Side chains at the interface of a minibinder and a cyanobacterial protein

The surface covered by this binder was a helical patch with its adjoining loops, where aliphatic and aromatic side chains lay among polar ones. It belonged to a putative chloride channel protein from Cyanophyceae, and the sequence used may represent a single domain. Every structure and binding effect described here was a computational prediction rather than a measurement.

Target sequence: MKLGNYKQIPTIAALMQPFPYFAEPDTPVTEILRIMNEHDIRHLPIKQSDRIIGIVSERDLHWVANSKLVSIVNHDIPVAHVMTYNPYQVDINTPLTKVIFEMTQQKIGAAIVTSSDRLAGIVTTIDIAQALGELLESQFNYY

Starting minibinder, 64 residues: HPQTTEEKDKELDEFEKALNKFKSKGESGKLTQEDIDKFRDKVDNAKSPRLYYTFSSELERIIQ

Predicted complex (target, then binder):
């Protein structure tokens, strides 16, 4: 969706990736990495019983995957052990600029978007950077 | 201040040593409440949340 077509500040819905993939907290890190690779995503919400309880990034998993932790405990590590609890969540009707500034001020890499307290979407800093690039191309001609 | 990779690896080595000692006493039937409390105290003081959650889970698996 092109931001340059709006007459007023759009909501976060304009930028979000709708209906994101998610996983349950008991899902092993190895399966989380497989899901991320298969769908070319780097953030995954964690839900339990229709509640968003966490978020995990590919970066969070790097040390777990490359350390001796799994060999020491002799079992896969559930994502609940490595995820960020109580992730940043915003309502789908939240103004886009409010979300962008909160993310930059608090150094937040991803926002979970909710509608009626249910998972509706996700926005990453990469998504915001892409949208800025598209906005600038729509407003300025190289030639 | 977030832990460096070296700090995380060092903390993991410390937990490995503690876990191996704890398991050895469990296998020999010599595990005491003092041993359990000592391992629990180490877990409660973990600097890494991942090690806290993982080794809390290991403690519960062993004492059940």
């Amino acid at each position: 969706m092109k931001l340059g077509n709006y007459k007023q500040i759009p909501t976060i819905a304009a930028l979000m990736q709708p209906f994101p993939y998610f996983a349950e907290p008991d899902t092993p890190v190895t399966e989380i990495l497989r899901i991320m690779n298969e769908h070319d995503i780097r953030h995954l919400p964690i839900k339990q019983s229709d509640r968003i309880i966490g978020i995990v990034s590919e970066r969070d998993l790097h040390w777990v995957a490359n350390s001796k932790l799994v060999s020491i405990v002799n079992h896969d590590i559930p994502v609940a052990h490595v995820m960020t609890y109580n992730p940043y969540q915003v309502d789908i009707n939240t103004p886009l600029t409010k979300v962008i500034f909160e993310m930059t001020q608090q150094k937040i890499g991803a926002a979970i978007v909710t509608s009626s307290d249910r998972l509706a979407g996700i926005v990453t800093t990469i998504d915001i950077a892409q949208a800025l690039g598209e906005l600038l191309e729509s407003q300025f001609n190289y030639y | 201040h977030p832990q460096t990779t070296e700090e995380k690896d060092k903390e993991l080595d410390e937990f490995e040593k503690a876990l191996n000692k704890f398991k050895s006493k469990g296998e020999s039937g010599k595990l005491t409440q003092e041993d359990i409390d000592k391992f629990r105290d180490k877990v409660d003081n973990a600097k890494s949340p991942r090690l806290y959650y993982t080794f809390s889970s290991e403690l519960e698996r062993i004492i059940q």

The binder met the target with two helices. Helix 1 presented K8, D9, L12 and E16 to a patch formed by target W63, K68, L69 and I72. Helix 3 presented R50, L51, Y53, T54, F55 and E58, sharing part of that patch and extending to target D60, V73, H75, H81, V82 and Y85. Each variant was a single mutation of the running best binder, initially the starting design, and was compared with it.

F55Y added a hydroxyl to a helix 3 ring that rested on target L69, I72 and V73. Scored against the target, the variant showed a large loss in predicted affinity. No reliable bound arrangement emerged. The likely reason was that this nonpolar patch offered the hydroxyl neither room nor a hydrogen-bond partner.

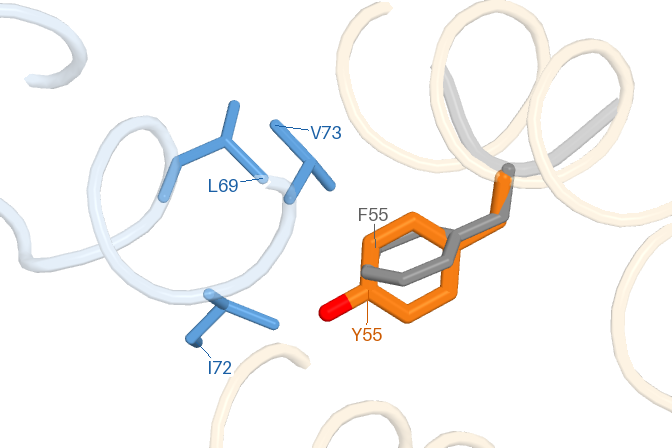
F55Y is shown with the old side chain in gray, the new one in orange, and target L69, I72 and V73 in blue. Only one of the repeated predictions is pictured each time, with dashes for its possible hydrogen bonds; a bond that most other predictions lack is treated as absent in the text.

K23L put leucine in place of a helix 1 lysine that only grazed target I72. The prediction was sharply reduced binding. The binder could no longer be placed with confidence, which so marginal a contact did not explain. Perhaps this edge position suited a long, positively charged side chain.

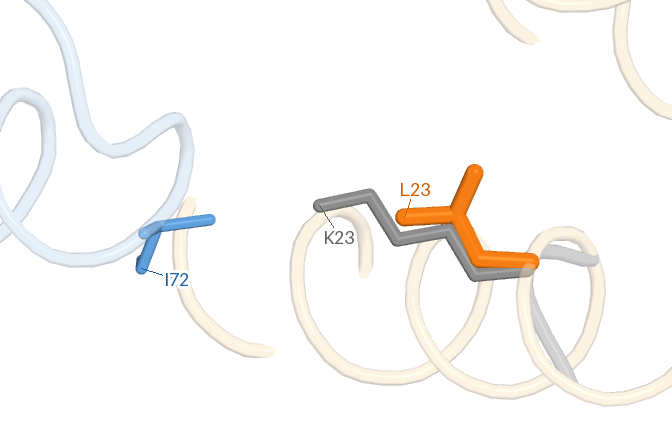
K23L is laid onto the earlier design's pose beside target I72.

L12V shortened a helix 1 leucine nestled among target W63, K68, L69 and I72. It left the modelled hold on the target far looser. The complex became uncertain. Valine is shorter, branches next to the backbone and favors helices less, so it probably could not fill the space as leucine had.

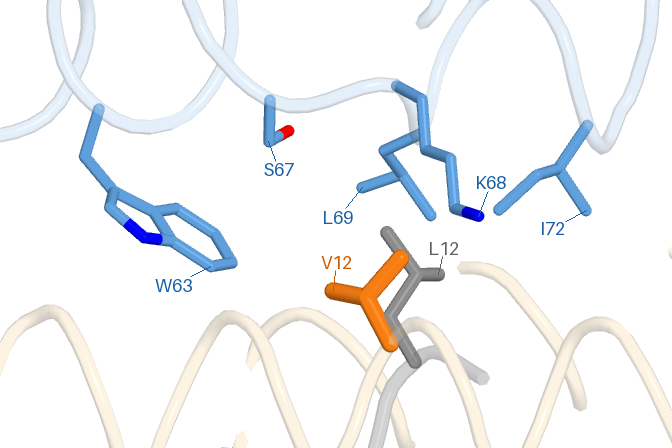
L12V is shown among target W63, S67, K68, L69 and I72.

L51E introduced a carboxylate on helix 3, where leucine had leaned against target W63. The computed effect on binding was strongly negative. No dependable pose remained. A charged group pays heavily for giving up water, and these hydrophobic surroundings presumably offered nothing in return.

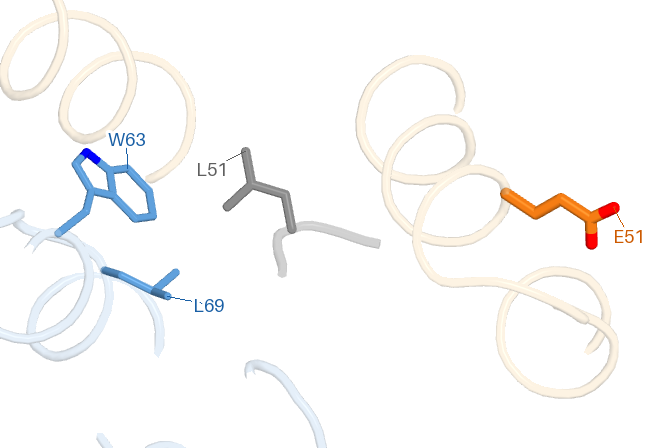
L51E is overlaid on the earlier design's pose with target W63 and L69.

E58L replaced a helix 3 glutamate that lay against target V73 and hydrogen-bonded to target H75. In the prediction, this mutant looked like a long step backward. Its position on the target was unresolved. Leucine's side chain cannot form a hydrogen bond, so losing the link to the histidine was a plausible cause.

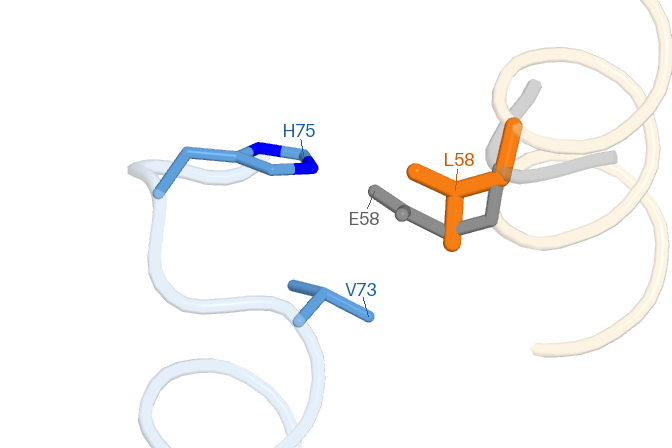
E58L is placed on the earlier design's pose near target V73 and H75.

L19M exchanged a helix 1 leucine that just brushed target I72 for methionine. The variant showed a loss in predicted affinity. Methionine also only skimmed I72, while binder E16 gained contact with target K68 and binder E58 settled against target H75. These contacts did not explain the loss, though a more flexible chain may have cost more to hold still.

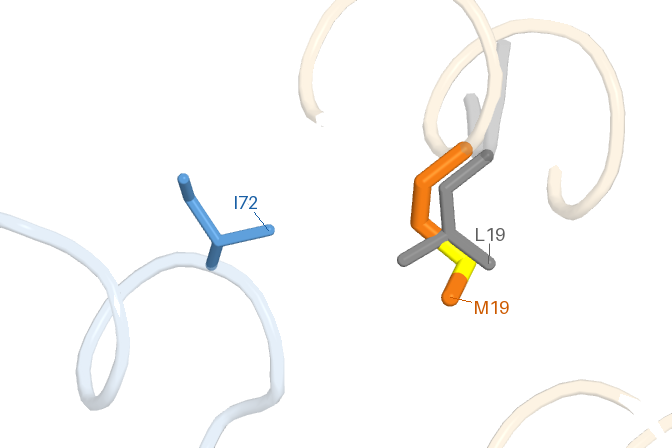
L19M is shown next to target I72.

L19F put an aromatic ring at the same position, where leucine scarcely reached target I72. The prediction was enhanced binding, and this variant replaced the starting design as the running best. Phenylalanine sat against I72, suggesting that its broad, rigid ring closed a gap that leucine and methionine had left open.

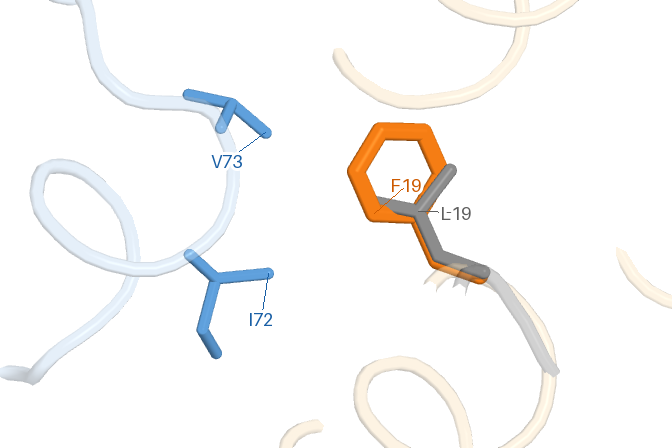
L19F is shown with target I72 and V73.

F55A cut the helix 3 ring that covered target L69, I72 and V73 back to a methyl group. It left the predicted grip much weaker than that of the running best. No convincing complex formed in the model, probably because alanine left a hollow in the hydrophobic middle of the interface.

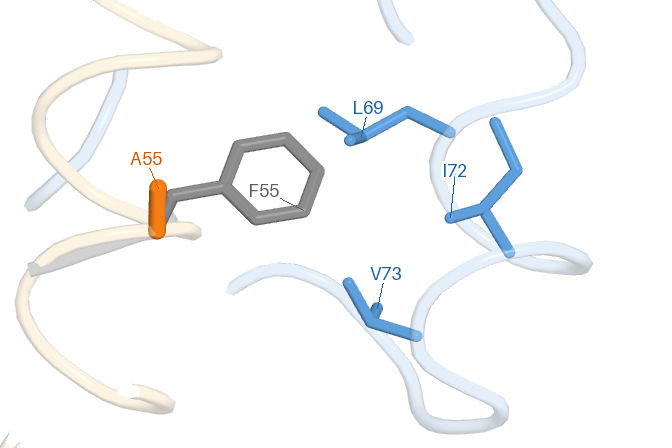
F55A is superimposed on the earlier design's pose with target L69, I72 and V73.

N20K added a positive charge on helix 1, at an asparagine with no consistent target contact. The computed effect on binding was neutral, and N20 was retained. Lysine found no lasting partner either, as might be expected of a position facing solvent.

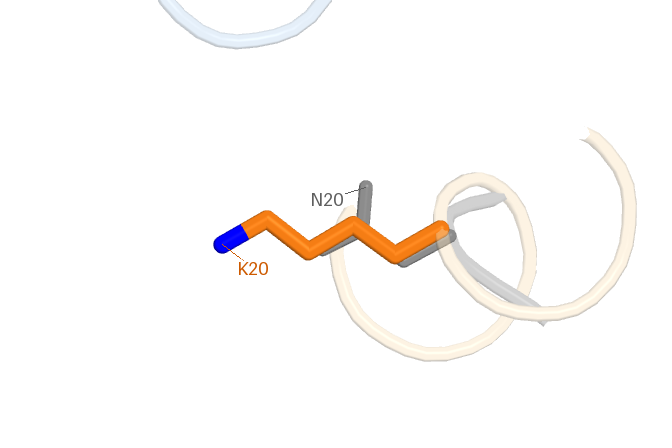
N20K is shown with no target residue close enough to be drawn.

E16W replaced a helix 1 glutamate that, in the running best, touched target K68 and I72 and formed a salt bridge with that lysine. The modelled mutant looked like a major setback. It had no well-defined placement. Tryptophan removed the charge pairing and added considerable bulk, and either change could have been responsible.

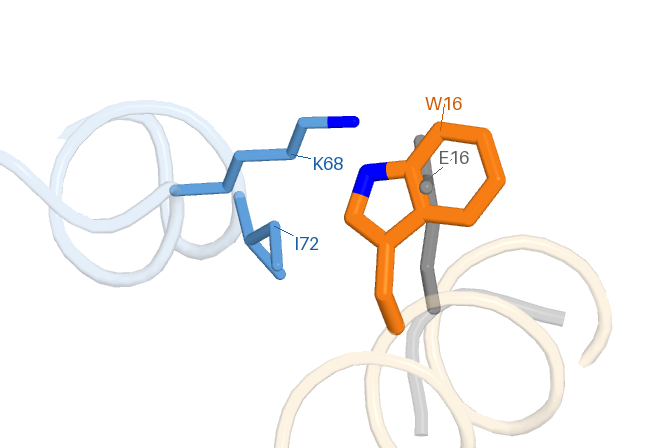
E16W is shown beside target K68 and I72.

R50I changed a helix 3 arginine that lay across target W63 and V82 and hydrogen-bonded to the backbone of target D60. The variant showed a gain in predicted affinity and became the running best, carrying L19F with it. Isoleucine gave up the hydrogen bond but contacted target W63, V64, L69, H81 and V82. This largely nonpolar recess apparently suited a compact hydrocarbon better than a partly buried charge.

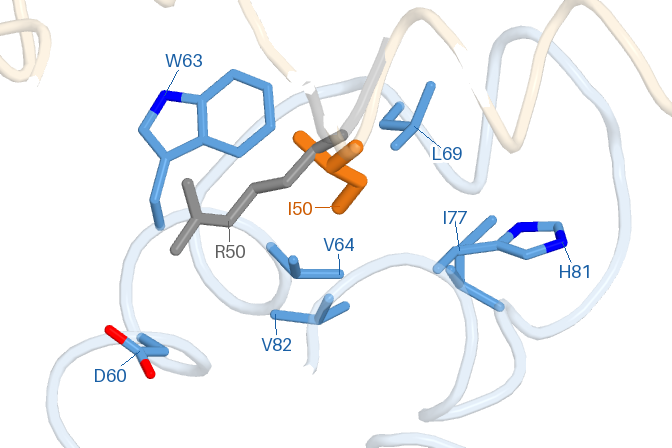
R50I is shown among target D60, W63, V64, L69, I77, H81 and V82.

L12Y enlarged the helix 1 leucine surrounded by target W63, K68, L69 and I72. The prediction was greatly reduced binding. No trustworthy pose was found. Together with the valine result, this suggested a site closely matched to leucine's shape, with little room for a long ring bearing a polar tip.

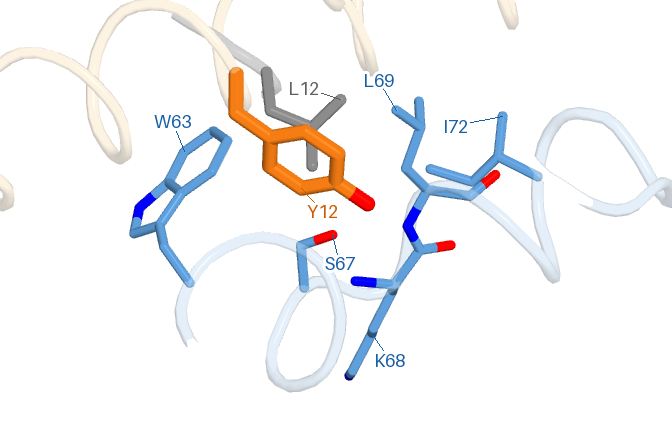
L12Y is shown with target W63, S67, K68, L69 and I72.

L51V trimmed the helix 3 leucine that now rested on target L69. It left the modelled hold about as it was, and leucine stayed. Valine made no persistent target contact, so the packing of L51 seemed to contribute little. The earlier glutamate had therefore probably done its harm through charge.

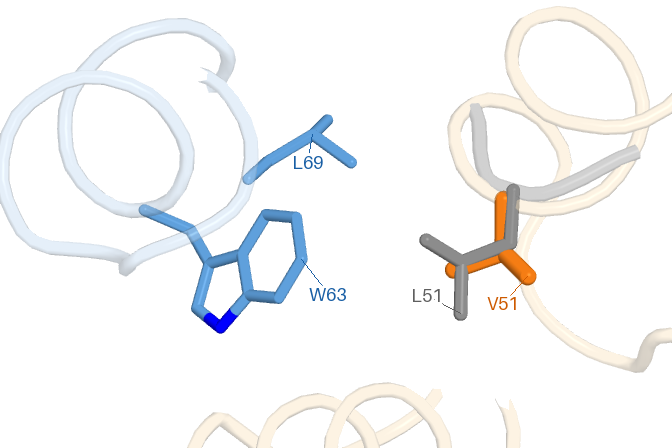
L51V is shown near target W63 and L69.

K8Y put a tyrosine on helix 1, where lysine lay along target W63. The predicted effect on binding was neutral, and the mutation was not kept. Tyrosine still met W63 and added a hydrogen bond to target S67, but binder D9 lost its hydrogen bond to W63 and binder L12 lost contact with that ring. The gains and losses may have cancelled.

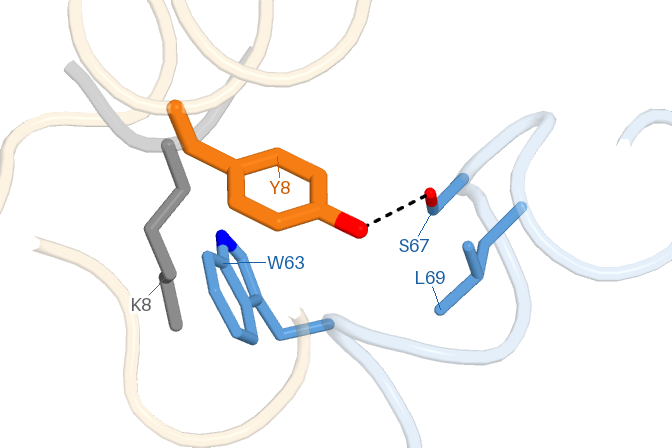
K8Y is shown with target W63, S67 and L69.

L51W placed the largest side chain where the helix 3 leucine touched target L69. By computation, this mutant looked like a large step backward. Tryptophan reached both W63 and L69 of the target, so the contacts alone did not account for the result. Its bulk may have strained the neighboring packing, a reminder that touching more of a target need not mean fitting it better.

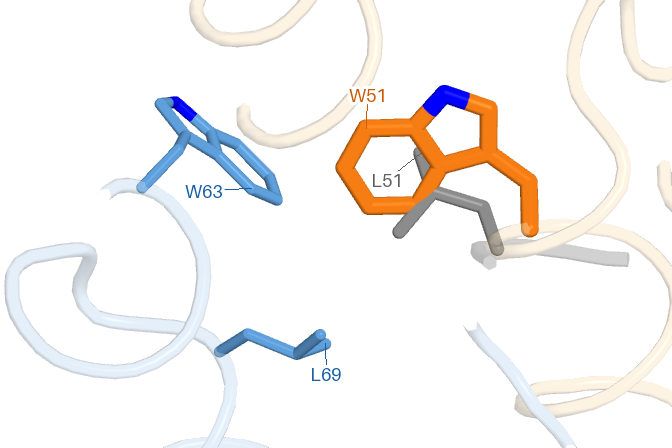
L51W is shown beside target W63 and L69.

D9Y replaced the helix 1 aspartate that hydrogen-bonded to target W63. The variant showed essentially no change in predicted affinity, so D9 remained. Tyrosine lay against target W63 and S67 and hydrogen-bonded to the backbone of target N66. One set of interactions had apparently been traded for another of similar worth.

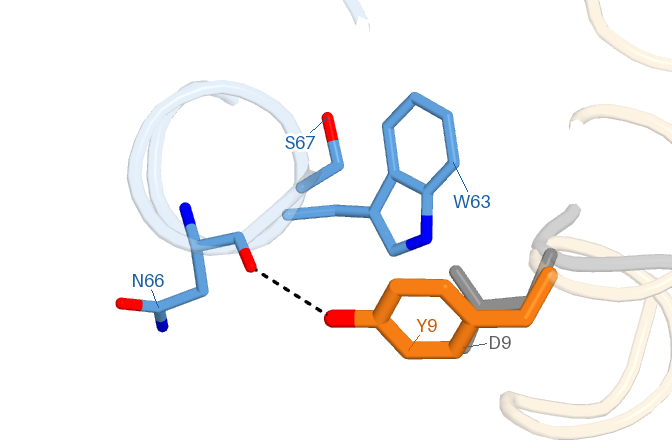
D9Y is shown with target W63, N66 and S67.

K23R swapped one positive side chain for another on helix 1, where lysine by now had no stable contact with the target. The prediction was stronger binding, and K23R joined L19F and R50I in the running best. Arginine hydrogen-bonded to the backbone of target I72, and binder F19 gained contact with target V73. Arginine's longer reach and forked tip probably secured this edge in a way that lysine had not and leucine could not.

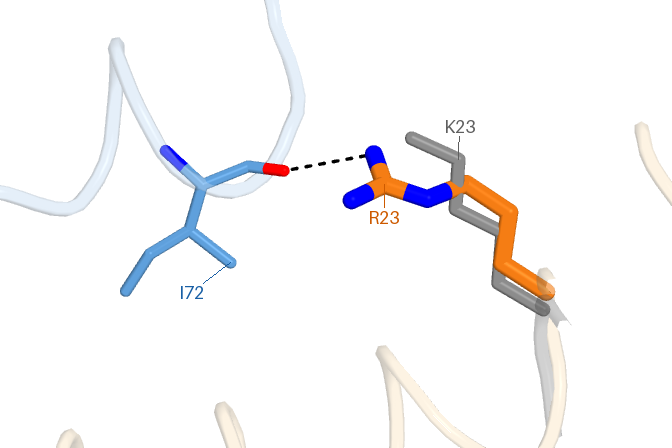
K23R is shown next to target I72.

F55V put a small branched side chain in place of the helix 3 ring lying over target L69, I72 and V73. It left the computed hold far looser. The binding geometry could not be established. Hydrophobicity alone seemed insufficient, since tyrosine, alanine and valine together pointed to a need for phenylalanine's size and wholly nonpolar ring.

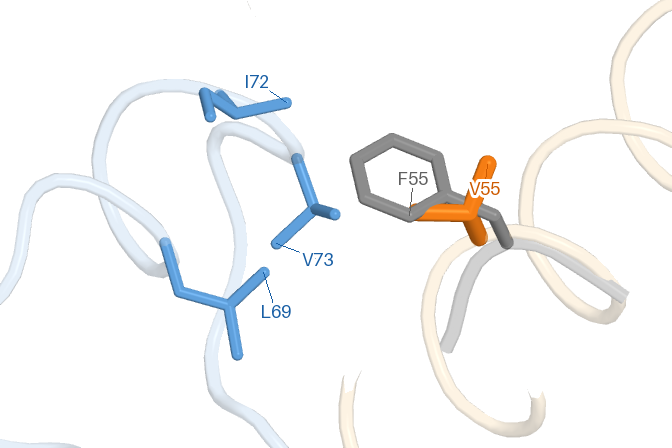
F55V is shown with target L69, I72 and V73.

Y53R replaced a helix 3 tyrosine that rested against target H81. The predicted effect on binding was positive, and the mutation was carried forward. Arginine contacted target H81 and Y85 and hydrogen-bonded to the backbone of target H81 and M83, while binder I50 lost contact with target L69. Loops often leave carbonyl groups free to accept hydrogen bonds, and engaging these likely outweighed the lost packing.

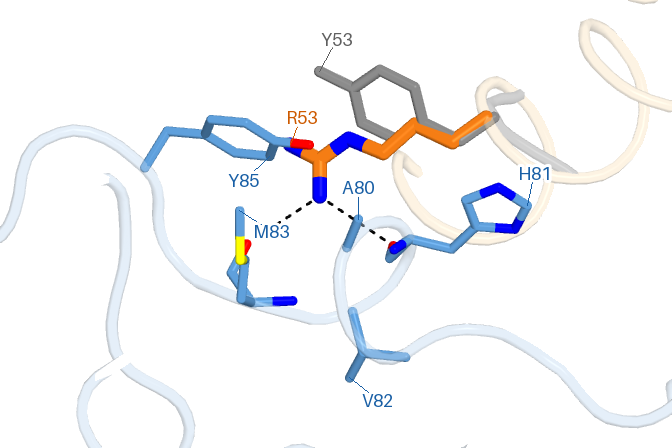
Y53R is shown alongside target A80, H81, V82, M83 and Y85.

The best design overall combined L19F, K23R, R50I and Y53R. It was predicted to bind far better than the starting design, and its interface was modelled with confidence.

Final sequence: HPQTTEEKDKELDEFEKAFNKFRSKGESGKLTQEDIDKFRDKVDNAKSPILYRTFSSELERIIQ

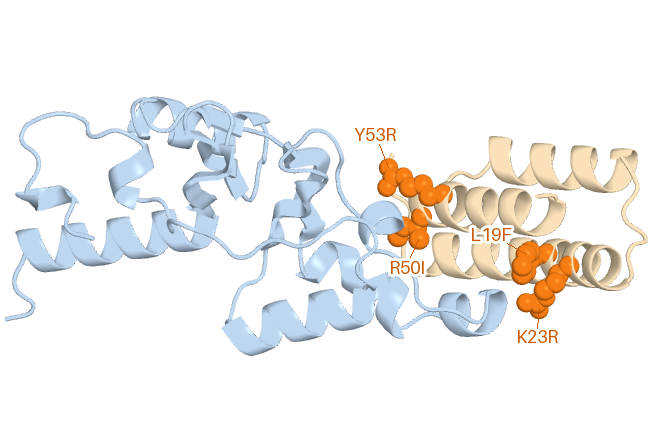
The whole final complex is shown with the target in pale blue, the binder in pale orange, and the side chains that differ from the start as orange spheres.

For this target, the predictions favored a closely fitted hydrophobic center. Binder L12 sat among target W63, K68, L69 and I72, and binder F55 covered target L69, I72 and V73, with neither tolerating any replacement tried. Phenylalanine at binder position 19 extended the cover over target I72 and V73, and isoleucine at position 50 suited the recess at target W63, V64 and V82.

Around that center, the predictions favored polar side chains with definite partners. Arginines at binder positions 23 and 53 reached the target backbone, while glutamates at 16 and 58 paired with target K68 and H75, respectively. Binder D13 also formed a salt bridge with target K68, and binder T54 hydrogen-bonded to target H81, though neither was varied. Binder positions 8, 9 and 20 each accepted the one substitution tried, without benefit.

The changes to avoid, according to the predictions, were resizing binder residues 12 or 55, putting hydrophobic side chains in place of the charged ones at 16, 23 or 58, and placing a negative charge or a bulky ring at 51, where a modest aliphatic side chain was enough.